Side-chain changes in an antibody Fv against a rodent UPAR/Ly6 domain-containing protein

An arginine stands out on one strand of the target, a UPAR/Ly6 domain-containing protein from Muroidea, in a site otherwise rich in hydrophobic residues and lysines. Every structure and binding effect described here is computed rather than measured.

The target sequence is: MGLGNLPTLLQLSLCRVHALTCFKCARLNSERICEKEESCCKANPGEKCASLLVLEGGKVKFGVQRCANICFNGIVKNGNKTMKMNCCNDKSYCNSL

The starting Fv, numbered sequentially along each chain, is: VH: QVQLVQSGAEVKKPGSSVKVSCKASGGTDKYYLVSWVRQAPGQGLEYLGWIIPVFEFEKYNEKFKGRVTITADKSTSTAYMELSSLRSEDTAVYYCARYEFFDTPKDNGSYWGQGTMVTVSS VL: DVVMTQSPLSLPVTLGQPASISCRSSQSLVDSGGFAYLYWFQQRPGQSPRRLIYKVSNRDSGVPDRFSGSGSGTDFTLKISRVEAEDVGVYYCMQFSHEPMTFGQGTKLEIK

Predicted starting complex, target first:
Amino acid sequence: MGLGNLPTLLQLSLCRVHALTCFKCARLNSERICEKEESCCKANPGEKCASLLVLEGGKVKFGVQRCANICFNGIVKNGNKTMKMNCCNDKSYCNSL
Amino acid sequence: QVQLVQSGAEVKKPGSSVKVSCKASGGTDKYYLVSWVRQAPGQGLEYLGWIIPVFEFEKYNEKFKGRVTITADKSTSTAYMELSSLRSEDTAVYYCARYEFFDTPKDNGSYWGQGTMVTVSS
Amino acid sequence: DVVMTQSPLSLPVTLGQPASISCRSSQSLVDSGGFAYLYWFQQRPGQSPRRLIYKVSNRDSGVPDRFSGSGSGTDFTLKISRVEAEDVGVYYCMQFSHEPMTFGQGTKLEIK
């Protein structure tokens, strides 16, 4: 039983970074149930896990989850409509809603 | 491989409205933003607003407060920009531009329409 | 609004020589995730704008490798290592880190 059978802490850290997996859902409904294209996606290098909610009058209209190359944390408002986007890469499936 | 084709040039009187269309052909990605940008003669680019059709969410430049309305028809892949209460200083070429943002294809899709000249004169 | 200031506004260049265009923002463009949404566009005479560079330094598809972007925080640069006749036009920086999107004034590149 040699050292080659026991991955290092660094090796495990690099594998987790290279293996980032995210929730994928094309449309979450107001009850946060995925109605369309429920799956997962493997993030390419430089991608993050993304989640997005669209609200109207303070109520969730729908949501989206996916791997994203372009993603920002923030809230954008237009009248009674709100778009809330969250991005993360600290662990797999971090884009829960 | 997305092409954006805009509606034709328009001549308008002050106080009227104009609605410019932007039809996309090609491409199947539903996660995209359509922005509207204008360029007055001899001047730089100015942002009007954007829409993300699949999210049914739009945002406007506050400079145009209440004069700009941006909509989209997903069934025809067409975005619209309407500018009301036109003034002579609204004379410009109006561009639509499409930006694909969630997917990471080899090409990070950024496409521009051919422009629509809107002339506001009495 | 974030003010984007380009320098120079007029850039006459000899064919085959390098060109450099500066873009400075009135606020940092770096978001909490470490990304800056800074873009470069080229508008050739009589044509629509075309994106060259996205997110500071990434070249768009079909953009020659003589174009490169760099910068951080509030200072950004577009470089052309060897100017060709087809590079004539107006170059704009644009930010989307803050609402609303804002453009620089443009830099007119000409062959002298």

At the start, heavy-chain Asp103 forms a salt bridge with that arginine, target Arg66. CDR-H2 covers a hydrophobic patch around target Val76 and Met83, while CDR-H3 and CDR-L1 meet the loop bearing target Ile70. Each step alters the working design, the best so far.

Following heavy-chain Asp107Glu, the complex shows essentially unchanged predicted binding. This CDR-H3 position makes no lasting target contact with either acid, so the extra methylene probably has nothing to act on. Aspartate stays.

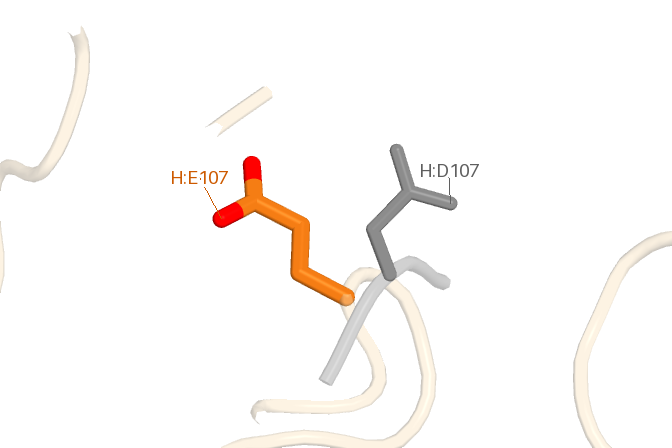
Heavy-chain Asp107Glu, with the old side chain gray and the new one orange; target residues, blue in close-ups, are too distant to appear. In every panel, a dashed line is a polar contact in that particular model; the description keeps to bonds found in a majority of the models.

Heavy-chain Val54Thr is classed as affinity-neutral in the prediction. These similarly shaped CDR-H2 side chains both just graze target Phe62. A new hydrogen bond from heavy-chain Tyr31 to the backbone of target Ala26 brings no evident benefit, and valine remains.

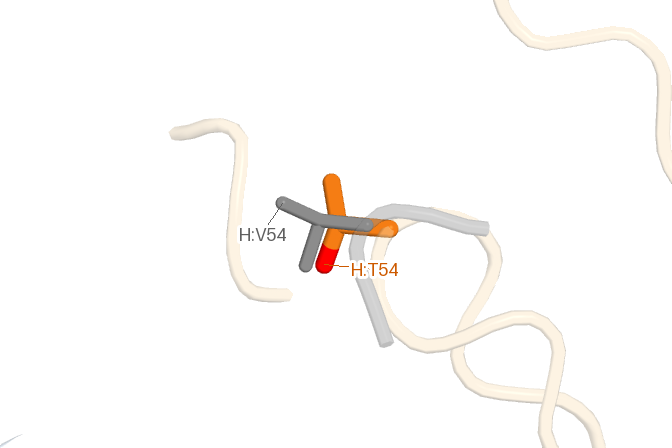
Heavy-chain Val54Thr, with no target residue near enough to draw.

With light-chain Phe35Asp, predicted binding comes out stronger than for the working design. The CDR-L1 phenylalanine rests against target Lys48, whereas aspartate forms a salt bridge with it, probably a better match for a positive side chain. Heavy-chain Phe102 also gains a backbone hydrogen bond with target Asn69. The change is carried forward.

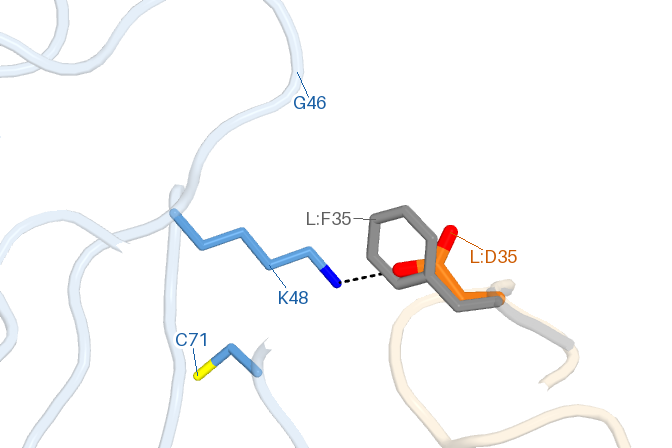
Light-chain Phe35Asp beside target Gly46, Lys48 and Cys71.

Light-chain Glu99Val leaves modelled target engagement comparable to the working design. In CDR-L3, valine reaches target Val76, where glutamate has no stable partner. Other contacts form, but heavy-chain Phe102 loses its bond with target Asn69, so gains and losses may cancel. The change is not kept.

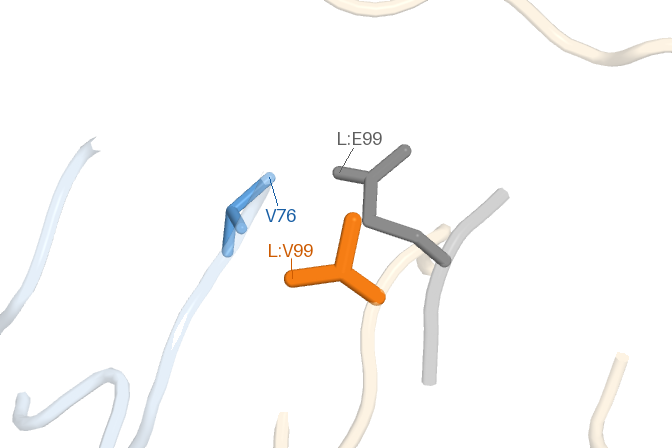
Light-chain Glu99Val beside target Val76.

Following heavy-chain Glu56Asp + Asp103Ser, the complex shows impaired predicted binding. The shorter acid at position 56 gives up a backbone hydrogen bond to target Lys81, and serine trades the salt bridge with target Arg66 for a hydrogen bond to target Asn69. The pose shifts, and heavy-chain Glu58 loses its salt bridge with target Lys81. Lost charge pairing is a plausible cause, though neither change is isolated. Both are dropped.

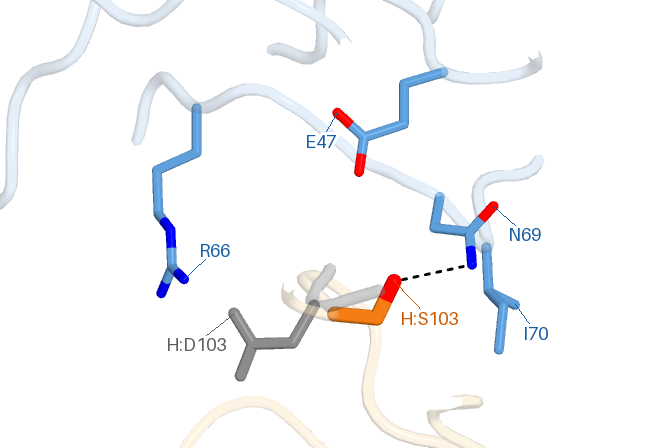
Heavy-chain Asp103Ser with target Glu47, Arg66, Asn69 and Ile70.

Heavy-chain Glu56Arg + Phe57Val is predicted to be strongly affinity-reducing and is set aside. No reliable pose emerges, so only the old contacts offer clues. The phenylalanine lies across target Val76, Lys77, Lys81, Thr82 and Met83, a span valine is unlikely to cover, and arginine may be repelled by the nearby target lysines.

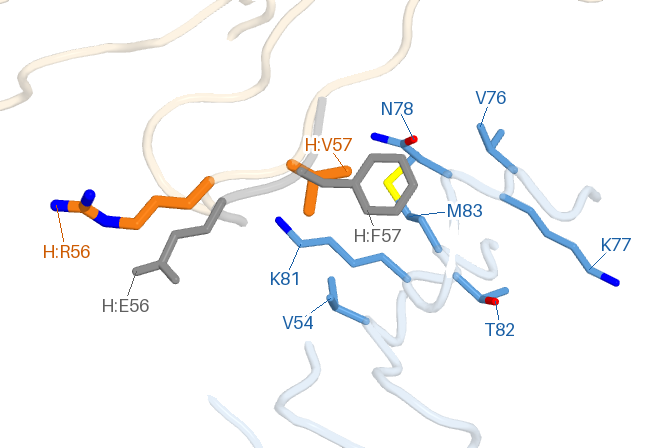
Heavy-chain Glu56Arg + Phe57Val laid onto the earlier pose, near target Val76, Lys77, Lys81 and Met83.

With light-chain Gly33Val + Lys55Gln, computed binding comes out stronger than for the working design. Both positions are peripheral: residue 33 goes from brushing target Lys48 to brushing target Asn73 and Cys87, and residue 55 from target Asn69 to Cys71. The benefit may be indirect, since heavy-chain Glu56 gains a salt bridge with target Lys61, and light-chain Asp31 and Tyr37 gain hydrogen bonds to target Asn73. Both changes are kept.

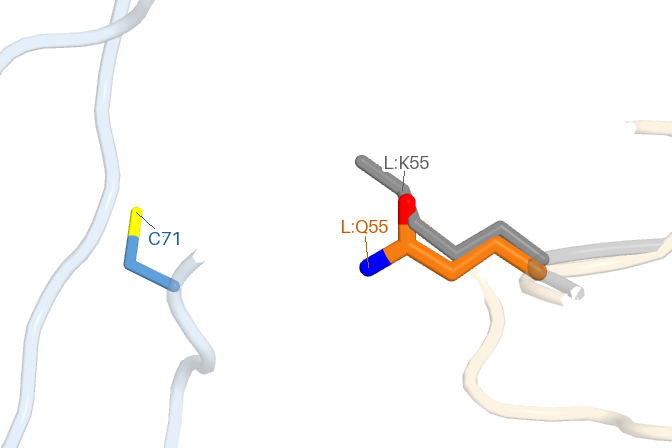
Light-chain Lys55Gln near target Cys71, with the old binder laid onto the new pose.

Heavy-chain Asp103Ala greatly reduces modelled target engagement. Alanine sits against target Asn69 but has no charge to offer target Arg66. The binder shifts, and heavy-chain Glu56 loses its bonds to target Lys61 and Lys81. Heavy-chain Asp29 pairs with the arginine instead, apparently a poor substitute. Aspartate is retained.

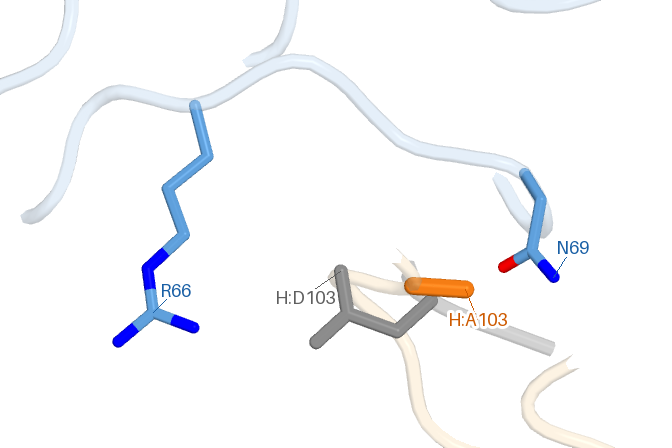
Heavy-chain Asp103Ala with target Arg66 and Asn69.

Following heavy-chain Phe101Met, the complex shows severely impaired predicted binding. The CDR-H3 ring nestles against target Ile70, Phe72 and Met85, while methionine makes only a backbone hydrogen bond with target Asn69. The pose moves and two CDR-H2 salt bridges break, suggesting that the rigid ring seats the binder as a flexible chain cannot. Phenylalanine stays.

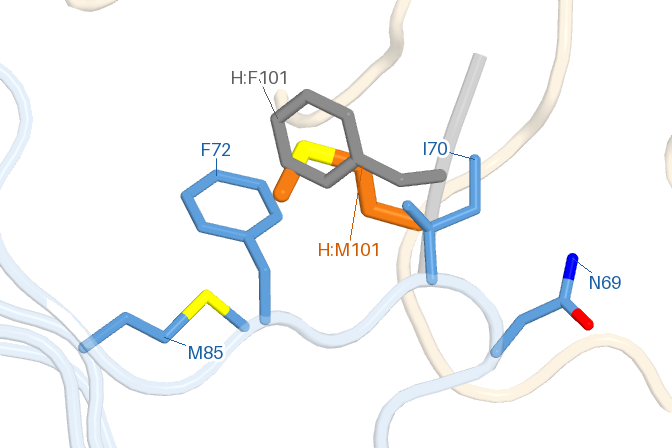
Heavy-chain Phe101Met among target Asn69, Ile70, Phe72 and Met85.

Heavy-chain Glu100Gly is computed to be strongly affinity-reducing and is discarded. The glutamate only skims target Ile70, and the variant cannot be placed with confidence, so contacts do not explain the loss. Glycine may make CDR-H3 too flexible to present its neighbours properly.

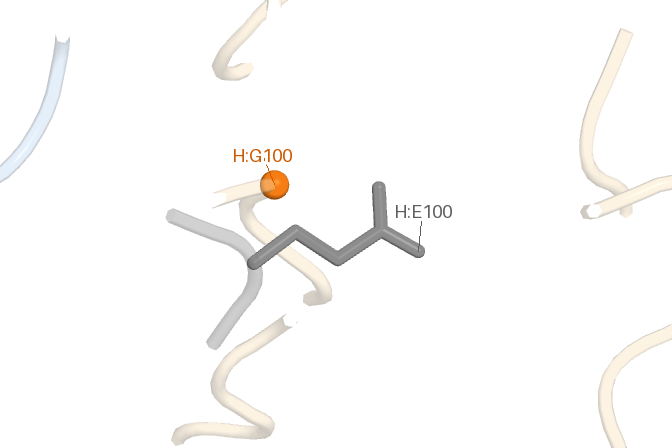
Heavy-chain Glu100Gly, with no target residue within drawing range.

With heavy-chain Phe55Leu + light-chain Tyr37Pro, predicted binding comes out far weaker than for the working design. In a shifted pose, leucine meets target Val54 and Met83 instead of Leu52 and Phe62. Proline loses the tyrosine's packing against target Phe72 and Asn73 and its hydrogen bonds to the latter, and may also distort CDR-L1. Either change could be responsible, and neither is kept.

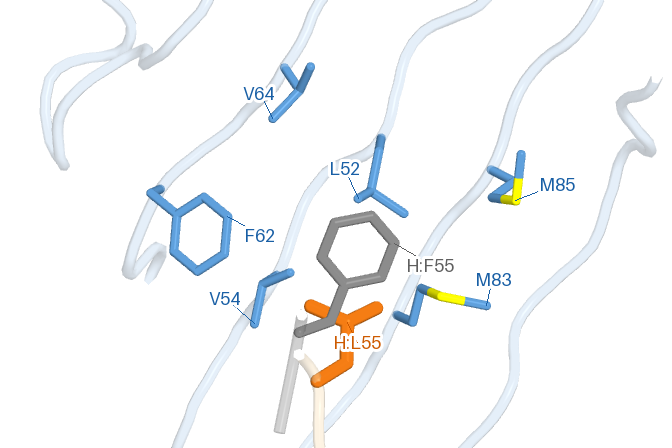
Heavy-chain Phe55Leu near target Leu52, Val54, Phe62 and Met83.

Heavy-chain Phe102Leu improves modelled target engagement and joins the working design. Phenylalanine contacts target Ala50, Arg66, Ala68 and Cys71, with backbone hydrogen bonds to target Asn69 and Ill-defined additions are absent with leucine, which keeps only the packing against target Arg66 and an existing backbone bond to target Ile70. These losses do not explain the gain, though a smaller side chain may fit with less strain.

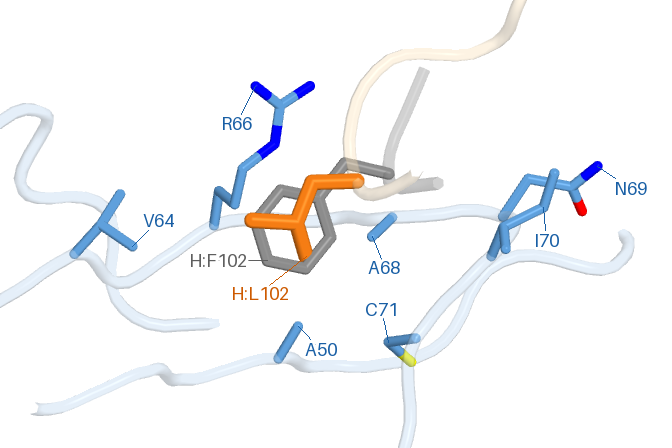
Heavy-chain Phe102Leu near target Ala50, Arg66, Ala68 and Ile70.

Following heavy-chain Asp103Ala + light-chain Gln55Lys, the complex shows impaired predicted binding. Alanine exchanges the salt bridge with target Arg66 for backbone hydrogen bonds with target Asn69 and Ile70. Lysine reaches those same two residues, unlike the peripheral glutamine, but lies near the like charge of target Lys48. Poorer charge matching probably outweighs the added contacts, and the pair is dropped.

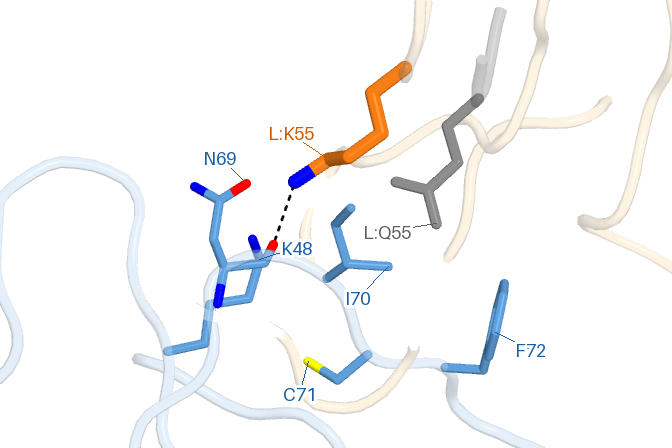
Light-chain Gln55Lys with target Lys48, Asn69, Ile70, Cys71 and Phe72.

Heavy-chain Asp107Glu, applied to the current working design, is predicted to be affinity-neutral. Again neither acid holds a target contact, and aspartate remains.

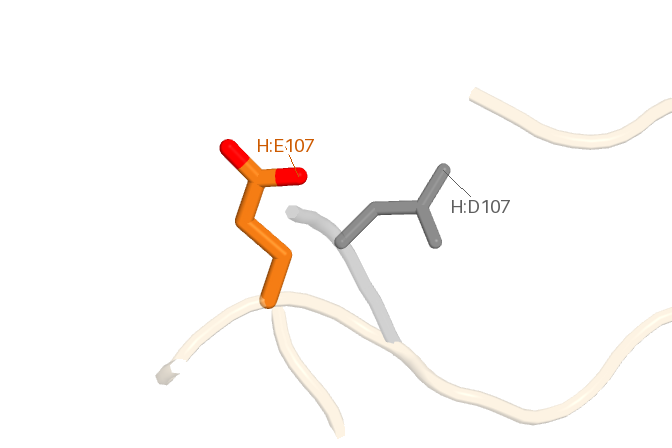
Heavy-chain Asp107Glu, with no target residue close enough to show.

With light-chain Gln55Lys alone, computed binding comes out about equal to the working design. Glutamine grazes target Cys71 and Phe72, whereas lysine hydrogen-bonds to target Asn69 and leans on target Ile70. Repulsion from target Lys48 and a lost bond between light-chain Tyr37 and target Asn73 may offset this. Glutamine stays, but the tie suggests that heavy-chain Asp103Ala drives the loss when the two changes are combined.

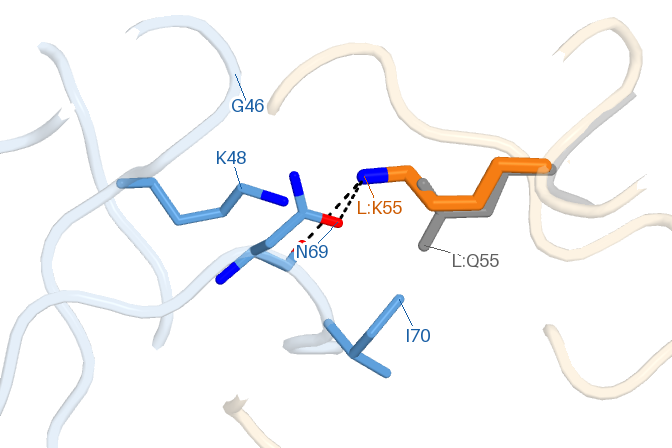
Light-chain Gln55Lys near target Lys48, Asn69 and Ile70, with the old binder laid onto the new pose.

Heavy-chain Asp103Ala alone, now beside heavy-chain Leu102, sharply reduces modelled target engagement. Alanine gains backbone hydrogen bonds with target Asn69 and Ile70 but forfeits the salt bridge with target Arg66. Every variant lacking this aspartate fares worse, which points to that charge pair as an anchor. The change is rejected.

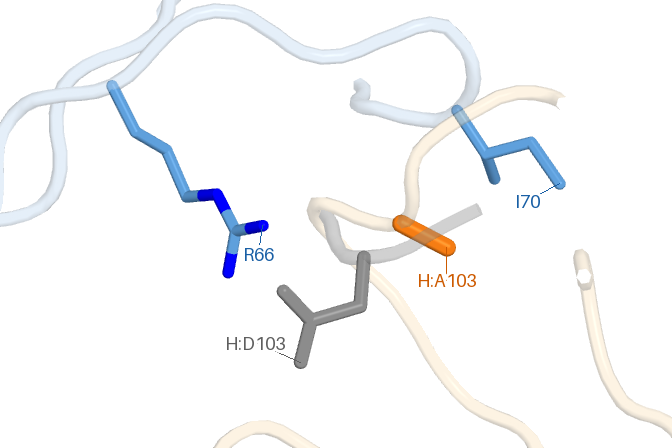
Heavy-chain Asp103Ala with target Arg66 and Ile70.

The best design overall carries heavy-chain Phe102Leu and light-chain Gly33Val + Phe35Asp + Lys55Gln. It is predicted to bind far better than the start, with a confidently modelled interface.

Its sequence is: VH: QVQLVQSGAEVKKPGSSVKVSCKASGGTDKYYLVSWVRQAPGQGLEYLGWIIPVFEFEKYNEKFKGRVTITADKSTSTAYMELSSLRSEDTAVYYCARYEFLDTPKDNGSYWGQGTMVTVSS VL: DVVMTQSPLSLPVTLGQPASISCRSSQSLVDSVGDAYLYWFQQRPGQSPRRLIYQVSNRDSGVPDRFSGSGSGTDFTLKISRVEAEDVGVYYCMQFSHEPMTFGQGTKLEIK

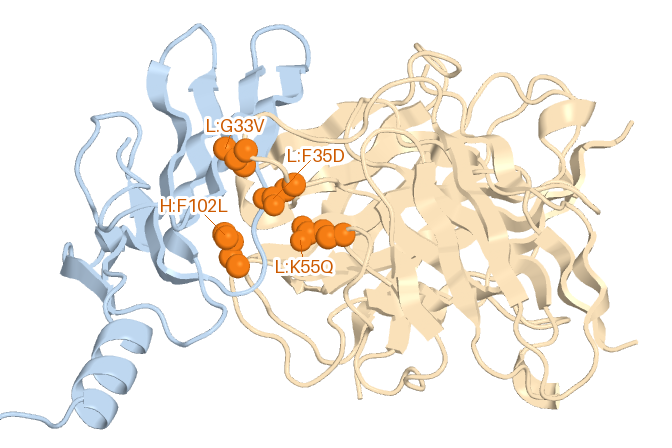
The final complex, with the target pale blue, the binder pale orange and side chains that differ from the start as orange spheres.

Against this target, the predictions favor acids facing the basic residues: heavy-chain Asp103 at target Arg66, light-chain Asp35 at target Lys48, and heavy-chain Glu56 and Glu58 at target Lys61 and Lys81. In CDR-H3 they favor an aromatic ring at heavy-chain 101, against target Ile70 and Phe72, but leucine over phenylalanine at heavy-chain 102. Heavy-chain Phe55 and Phe57 cover the hydrophobic strands and light-chain Tyr37 holds target Phe72 and Asn73, although support for these three rings comes only from paired changes.

The predictions disfavor removing the charge at heavy-chain 103, placing glycine at heavy-chain 100, or replacing the ring at heavy-chain 101 with methionine. They are indifferent to conservative swaps at heavy-chain 54 and 107, and added contacts at light-chain 55 and 99 bring no expected gain by themselves.